Engineer: The surface our nanobody covers is a mostly helical face of PatD, the cyanobacterial heterocyst frequency control protein. Both chains are numbered sequentially, without antibody numbering.

Target: MLSNDRQQRYRELREQLEELRHQGEGDSLEIATLKTGVDRAQQFLQSQVLPVSISGLNSAEESRTQSYHTELHKQLRLLATDVLFLGSARQASTRQQRQAQIRDRLTTLLRYCDILLEEDSRPAE

Starting nanobody: QVQLQESGGGLVQAGGSLRLSCAASGNTSGIIAMGWYRQAPGKEREFVAGINEEGTTYYADSVKGRFTISRDNAKNTVYLQMNSLKPEDTAVYYCAVLAYTSGGLTSLKLYWGQGTQVTVSS

Predicted structure:
């Protein structure tokens, strides 16, 4: 029951990050849409993911899970600044470079979600 | 609430250099990015340079190669070294900070300094 609840929240976060990745790849990119999506993902992480108990994990698994939660939080803060600085890019080459930066960070965030989903489904010791 | 104090503006000849400083004080624990914008008379405020919490720097294309942004995290101070100045760099330069608020809900807000005048004469 608790493991299924954590999995649902990781899947919801993952879905939000996947939508952001899609939004960040278009030529008709809307900066305001990206900003709104990042703000929503930050709020979801802080209110729905980070407070959830990780009971049922052994000490090593608990420590590693907490490390990924901390890293998710850091990477979402950096993503917010990536989107701010994308809005300041005037030349196409600069804009493409900053879009690539956003894409790479979202790929990392999605990888962390996938790792958390895999670890949360492991049998308890 | 973050308070910003800029310094280092003034009058300089074309080709010269200036260094701007901006010290952040008050509730600084939530700062995740710092930067500079500028506004010339009759023009909209435009981005100049920014730096994120990992130290990654960003520049407007018009200043790339001439301006350098840096920060001192211990002092919560951001610097803008401006070299090879041109008359078109004449503007009021504003410090800006992106930070989380201290309210009940976490949200990001952009805080502004009062500005410092930079005038580049030909």
């Amino acid at each position: 029951m608790l493991s299924n609840d954590r999995q649902q929240r990781y899947r919801e976060l993952r879905e939000q990050l996947e939508e952001l990745r899609h939004q960040g790849e278009g030529d008709s990119l809307e900066i305001a849409t990206l900003k709104t999506g990042v703000d929503r993902a930050q709020q979801f992480l802080q209110s729905q993911v980070l407070p959830v108990s990780i009971s049922g994990l052994n000490s090593a698994e608990e420590s590693r899970t907490q490390s990924y939660h901390t890293e998710l939080h850091k990477q979402l803060r950096l993503l917010a600044t990536d989107v701010l600085f994308l809005g300041s890019a005037r030349q196409a080459s600069t804009r493409q470079q900053r879009q690539a930066q956003i894409r790479d960070r979202l790929t990392t965030l999605l990888r962390y979600c996938d790792i958390l989903l895999e670890e949360d489904s492991r049998p308890a010791e | 609430q973050v308070q910003l104090q800029e310094s280092g503006g003034g009058l300089v000849q074309a080709g010269g250099s200036l260094r701007l400083s901006c010290a952040a004080s008050g509730n600084t624990s939530g700062i995740i990015a710092m930067g500079w914008y500028r506004q010339a008379p009759g023009k909209e405020r435009e981005f100049v340079a920014g730096i994120n919490e990992e130290g990654t720097t960003y520049y407007a294309d018009s200043v790339k190669g001439r301006f350098t942004i840096s920060r001192d995290n211990a002092k919560n101070t951001v610097y803008l070294q401006m070299n090879s100045l041109k008359p078109e760099d004449t503007a009021v330069y504003y410090c800006a900070v992106l930070a989380y608020t201290s309210g009940g809900l976490t949200s990001l807000k952009l805080y502004w300094g009062q500005g410092t005048q930079v005038t580049v004469s030909s």

Analyst: That face mixes hydrophobic residues, including Leu78, Leu84 and Phe85, with charged and polar ones such as Lys74, Arg77 and Gln42. Every structure and outcome here is computed, and none is measured. Each mutant is compared with the template, the best design so far.

Engineer: What does G50S+Y100L do to the nanobody?

Analyst: Gly50 in CDR2 grazes the target's Phe85, while Tyr100 in CDR3 hydrogen-bonds to Gln42 and rests against Arg77. Predicted binding is much weaker, and no reliable pose emerges. Leucine lacks tyrosine's ring and hydroxyl, and serine may crowd position 50, but either could be responsible.

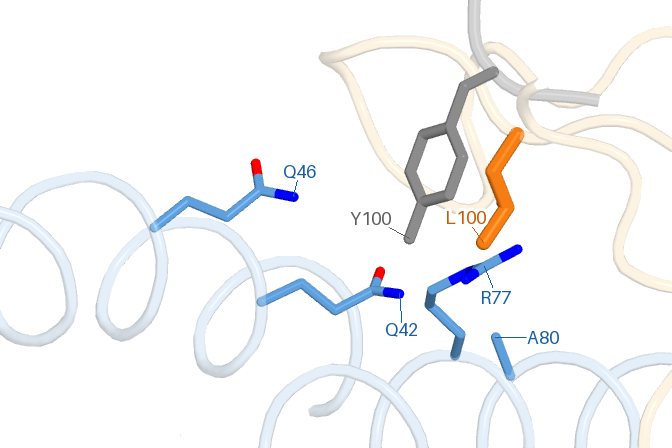
Y100L near Gln42 and Arg77, with the old side chain gray, the new one orange and target residues blue. Only one of the repeated predictions is pictured each time, with dashes for its possible hydrogen bonds; the text goes by what most predictions agree on, which may be fewer bonds.

Engineer: How about N52T+Y58H, both in CDR2?

Analyst: Asn52 brushes the target's Leu78, Thr81 and Phe85. Tyr58 lies against its Phe85, Arg98 and Gln101, hydrogen-bonding to the last. The modelled interaction gets far weaker, with no dependable placement. Histidine may be too short to replace tyrosine, though threonine's branching could also matter.

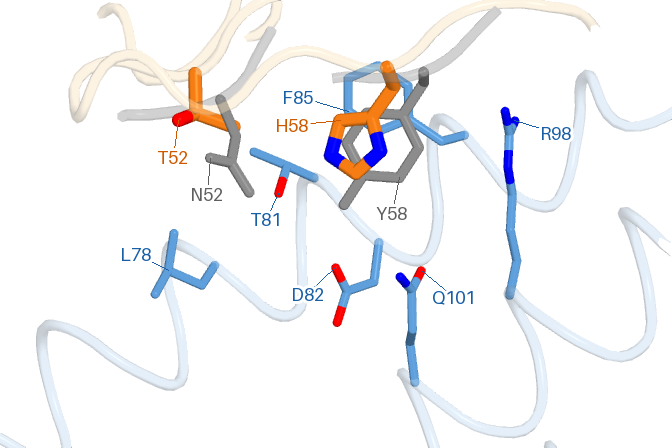
N52T+Y58H beside the target's Thr81, Phe85, Arg98 and Gln101.

Engineer: And I32L+L98D?

Analyst: Ile32 in CDR1 touches the target's Arg77 and Thr81, and Leu98 in CDR3 meets its Leu84. This mutant is predicted to bind much more weakly and has no convincing pose. Burying a charge against leucine is the likelier problem, although the reshaped residue 32 may contribute.

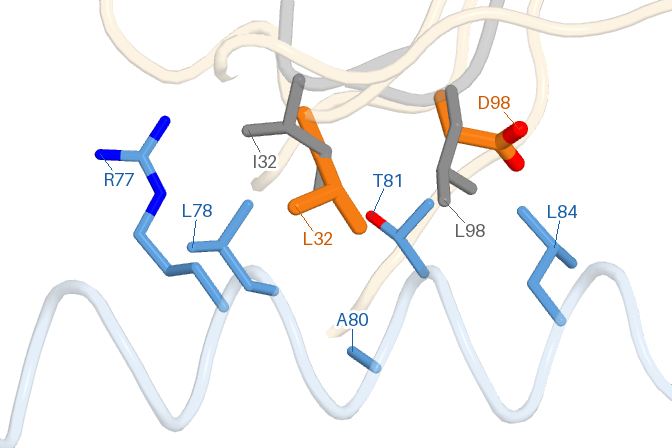
I32L+L98D with the target's Arg77, Thr81 and Leu84.

Engineer: What happens with N52K+E53Y?

Analyst: Next to the lightly engaged Asn52, Glu53 in CDR2 forms a salt bridge with the target's Arg77 and touches Leu78. The predicted effect is strongly negative, leaving the pose uncertain. Removing an acid and adding a lysine may be unfavorable near a helix that already carries positive charges.

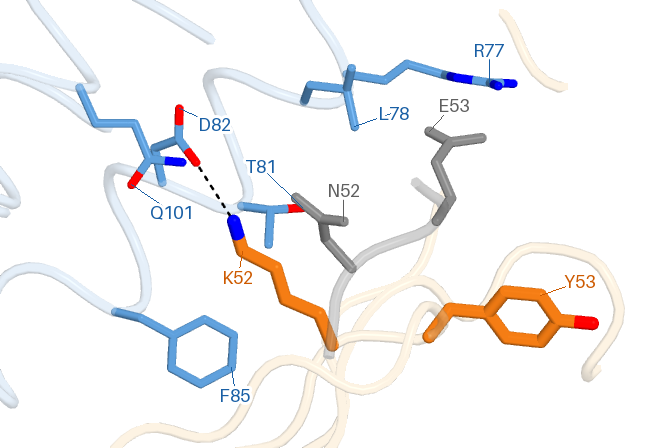
N52K+E53Y near the target's Arg77, Leu78 and Thr81.

Engineer: What about L98F+T106V in CDR3?

Analyst: Leu98 sits against the target's Leu84, and Thr106 only skims Gln43. Predicted binding is stronger, so this becomes the template. Phe98 keeps the Leu84 contact, while Val106 nestles against Gln42 and Gln43, its backbone hydrogen-bonding to Gln43. The binder's Ala33 also reaches Phe85. Fuller packing plausibly outweighs the hydrogen bonds that Tyr58 and Tyr100 lose, but neither mutation can take sole credit.

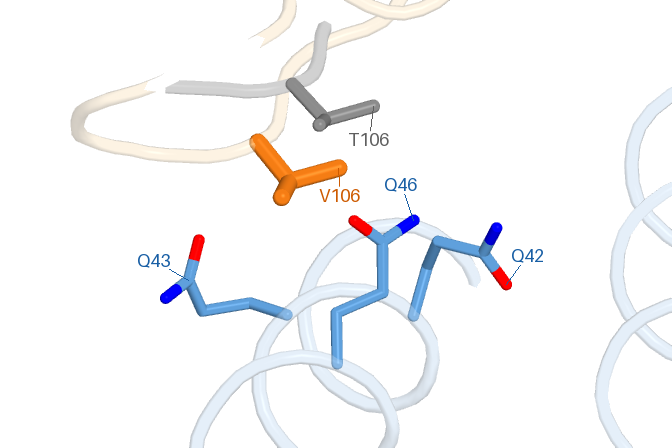
T106V beside the target's Gln42, Gln43 and Gln46.

Engineer: How does E53F+S102I fare on that template?

Analyst: Glu53 pairs with the target's Arg77, while Ser102 in CDR3 has no lasting contact. The modelled interaction gets stronger, and both mutations carry forward. Phe53 spreads over Lys74, Arg77, Leu78 and Thr81, and the binder's Asn52 gains a hydrogen bond to Thr81. Lysine and arginine have long hydrocarbon stems, so a ring covering them may repay the lost salt bridge. Ile102 makes no steady contact, leaving its role unclear.

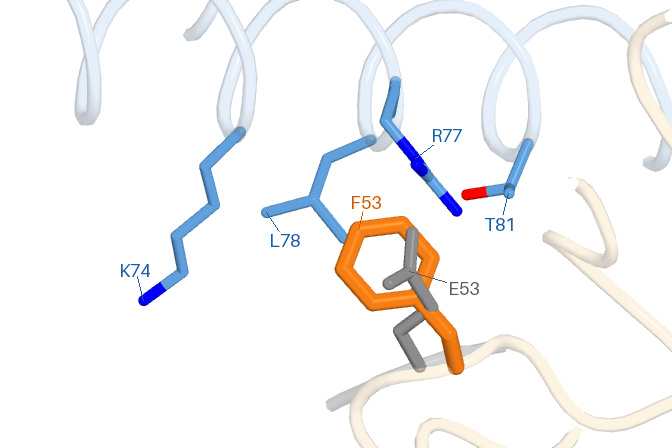
E53F with the target's Lys74, Arg77, Leu78 and Thr81.

Engineer: Then N52Q+F98W?

Analyst: Asn52 now hydrogen-bonds to the target's Thr81, and Phe98 touches Leu84. The predicted effect is negative. Gln52 hydrogen-bonds to the target's Thr81, Asp82, Arg105 and Leu78 backbone, and Trp98 adds Phe85. However, the binder's Phe53 leaves Lys74 and Arg77. The larger side chains may gain their contacts by displacing a more useful one.

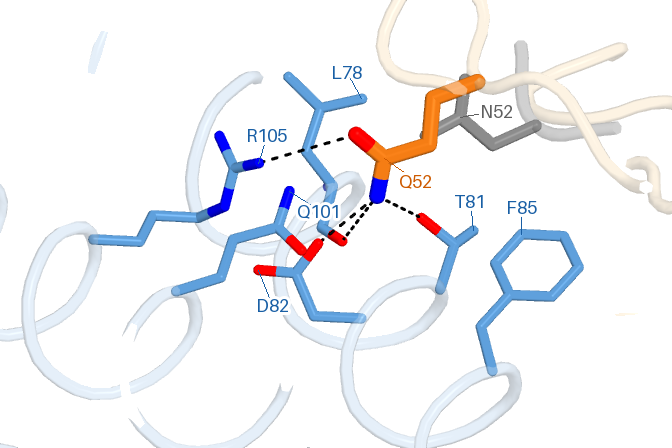
N52Q among the target's Leu78, Thr81, Asp82 and Arg105.

Engineer: What do you see for E54G+Y100F?

Analyst: Glu54 in CDR2 forms a salt bridge with the target's Lys74 and touches Leu78, while Tyr100 lies against Gln42 and Ala80. The mutant is predicted to bind more weakly. Phe100 keeps Gln42 and trades Ala80 for Arg77. Gly54 hardly reaches Leu78, and Phe53 slips off Lys74 and Arg77. Losing the charge pair may loosen CDR2, though the missing hydroxyl could matter too.

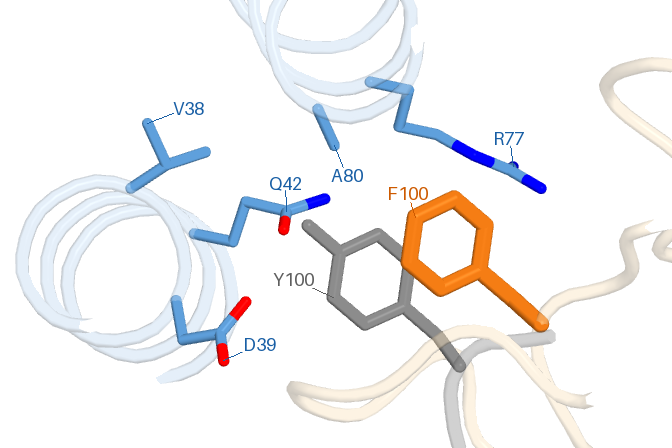
Y100F near the target's Gln42, Arg77 and Ala80.

Engineer: And with Y100F+L105G?

Analyst: Tyr100 again starts against the target's Gln42 and Ala80, and Leu105 in CDR3 grazes Gln43. Predicted binding is weaker. The pose shifts, with Phe100 meeting Gln42 and Arg77, Gly105 skimming Gln46, and Asn52 losing Thr81. Both Phe100 mutants fall behind, which hints that tyrosine suits this spot, but each also introduces a glycine that could make a loop floppier.

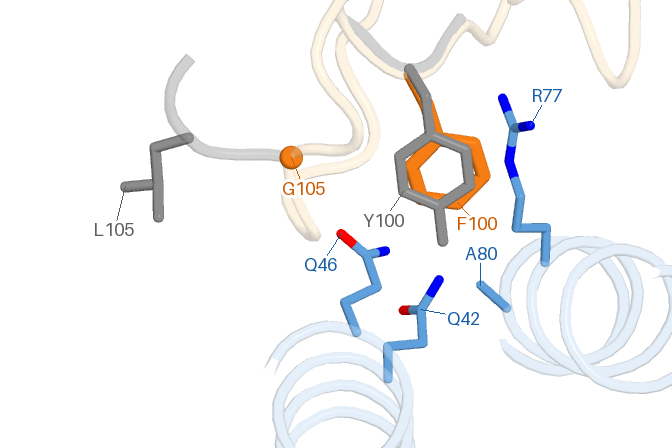
Y100F+L105G near the target's Gln42, Gln46 and Arg77, with the old binder laid onto the new pose.

Engineer: What is the outlook for I51Y+L108D?

Analyst: Ile51 in CDR2 only brushes the target's Phe85, as Leu108 in CDR3 does Lys35 and Asp39. The modelled interaction gets much weaker. Asp108 forms a salt bridge with Lys35 but sits close to the like-charged Asp39, and repulsion may cancel the gain. Tyr51 adds no real contact, and its bulk might disturb CDR2.

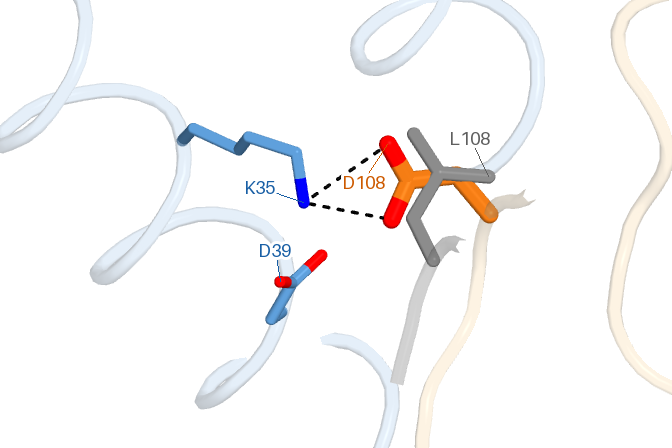
L108D with the target's Lys35 and Asp39.

Engineer: Where does G50K+Y100A leave us?

Analyst: Gly50 lies just within reach of the target's Phe85, and Tyr100 covers Gln42 and Ala80. The predicted effect is severely negative, without a trustworthy pose. Lysine may not fit, and alanine gives up the ring. As with G50S+Y100L, the two positions change together, so their effects stay entangled.

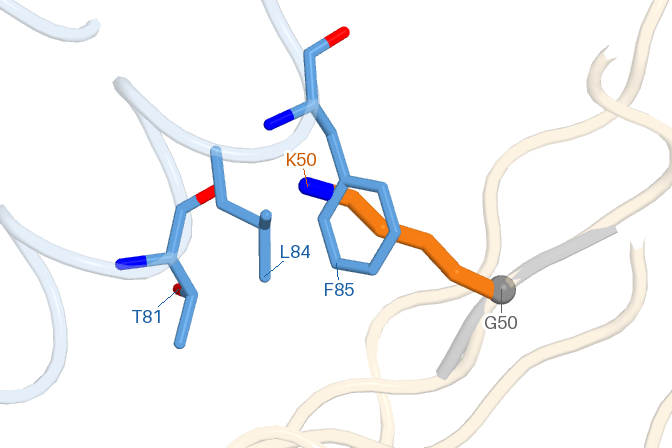
G50K near the target's Thr81, Leu84 and Phe85, with the mutant laid onto the earlier design's pose.

Engineer: What about F53L+F98L?

Analyst: Phe53 spans the target's Lys74, Arg77, Leu78 and Thr81, and Phe98 touches Leu84. This one is predicted to bind far more weakly. Leu53 retains only Leu78, Leu98 still meets Leu84, and the binder's Asn52 loses its hydrogen bond to Thr81. Hydrophobicity alone seems insufficient, and a ring's breadth probably matters at one or both positions.

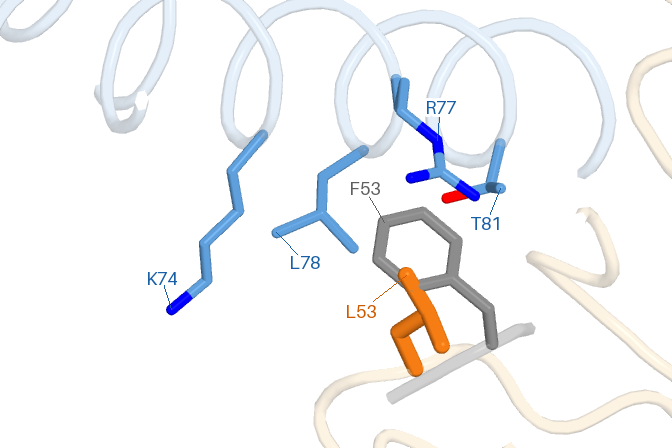
F53L beside the target's Lys74, Arg77, Leu78 and Thr81.

Engineer: And F53I+E54G?

Analyst: Phe53 covers that same patch, with Glu54 paired to the target's Lys74. Predicted binding is weaker. Ile53 touches only Arg77, and Gly54 scarcely meets Leu78. The binder's Tyr100 gains a hydrogen bond to Asp39, apparently too little to offset the lost packing and salt bridge.

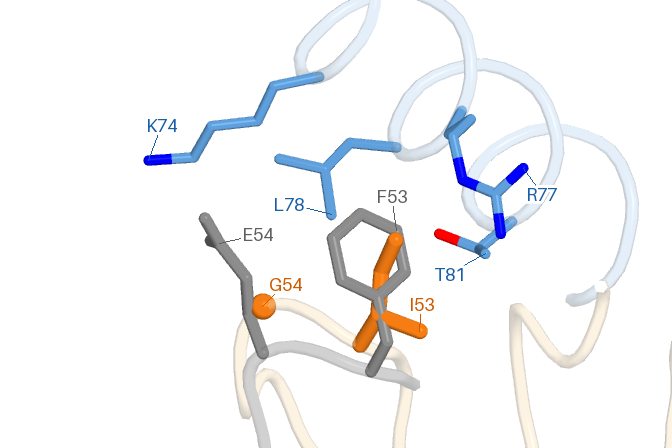
F53I+E54G near the target's Lys74, Arg77 and Leu78.

Engineer: How does I32M+N52S compare?

Analyst: Ile32 rests on the target's Arg77, Ala80 and Thr81, and Asn52 hydrogen-bonds to Thr81. The modelled interaction gets substantially weaker. Met32 loses Arg77, Ser52 touches Thr81 without the hydrogen bond, and Phe53 loses Thr81. The original pair may fit this helix more snugly than a flexible methionine and a short serine.

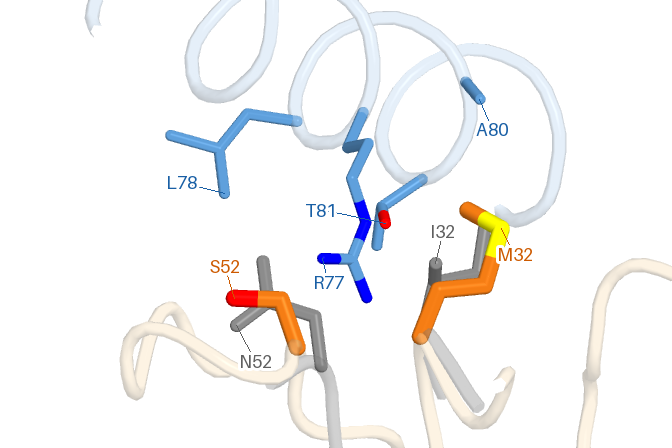
I32M+N52S with the target's Arg77, Ala80 and Thr81.

Engineer: What comes of T101I+L108N?

Analyst: Thr101 in CDR3 has no steady contact, and Leu108 grazes the target's Lys35 and Asp39. The predicted effect is positive, making this the template. Asn108 hydrogen-bonds to Asp39 and Gln42, which suggests that a neutral amide suits this spot by avoiding aspartate's repulsion. Phe98 gains Ala80 and Thr81, and Tyr58 regains its hydrogen bond to the target's Gln101, though Asn52 loses its own to Thr81. Ile101 stays clear of the target, so contacts don't explain any part it plays.

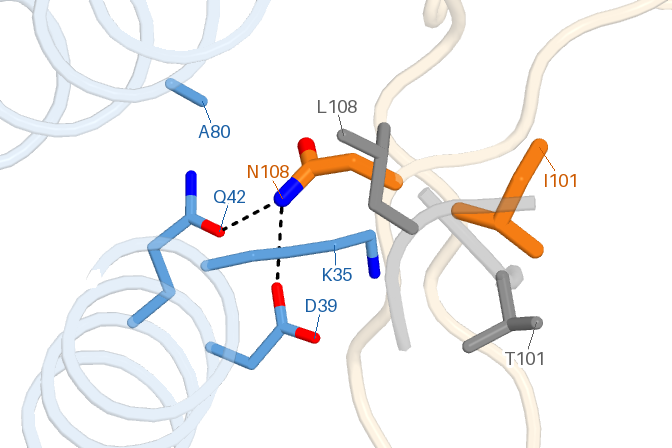
T101I+L108N near the target's Lys35, Asp39 and Gln42.

Engineer: Which design is best overall?

Analyst: That one, carrying E53F+L98F+T101I+S102I+T106V+L108N. Its predicted binding is far stronger than the starting nanobody's, and its interface is modelled confidently.

Final nanobody: QVQLQESGGGLVQAGGSLRLSCAASGNTSGIIAMGWYRQAPGKEREFVAGINFEGTTYYADSVKGRFTISRDNAKNTVYLQMNSLKPEDTAVYYCAVFAYIIGGLVSNKLYWGQGTQVTVSS

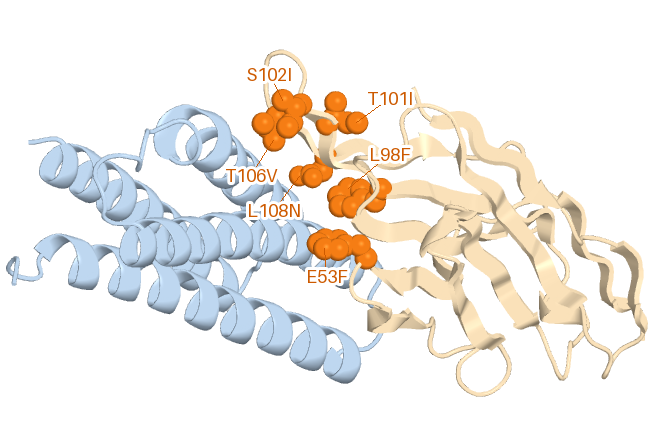
The final complex, with the target pale blue, the binder pale orange and side chains that differ from the start as orange spheres.

Engineer: So what does this target want from a binder?

Analyst: The predictions favor broad aromatic packing with well-placed polar partners, though paired mutations leave individual contributions uncertain. The binder's Phe53 covers the target's Lys74, Arg77 and Leu78, with acidic Glu54 pairing with Lys74. Phe98 covers Ala80, Thr81 and Leu84, while Ile32 and Asn52 fit against Thr81. Around the target's Phe85 sit the binder's Ala33, Phe47 and Tyr58.

Toward the target's glutamines, the predictions favor Tyr100, which hydrogen-bonds to Gln46 in the final design, a compact hydrophobe such as Val106, and neutral Asn108 for Asp39 and Gln42. They argue against an acid at binder position 98 or 108, lysine at 50 or 52, glycine at 54, and shrinking the rings at 53, 58 or 100. Extra hydrogen bonds or salt bridges appear to be a poor trade when they displace existing packing or bring like charges together.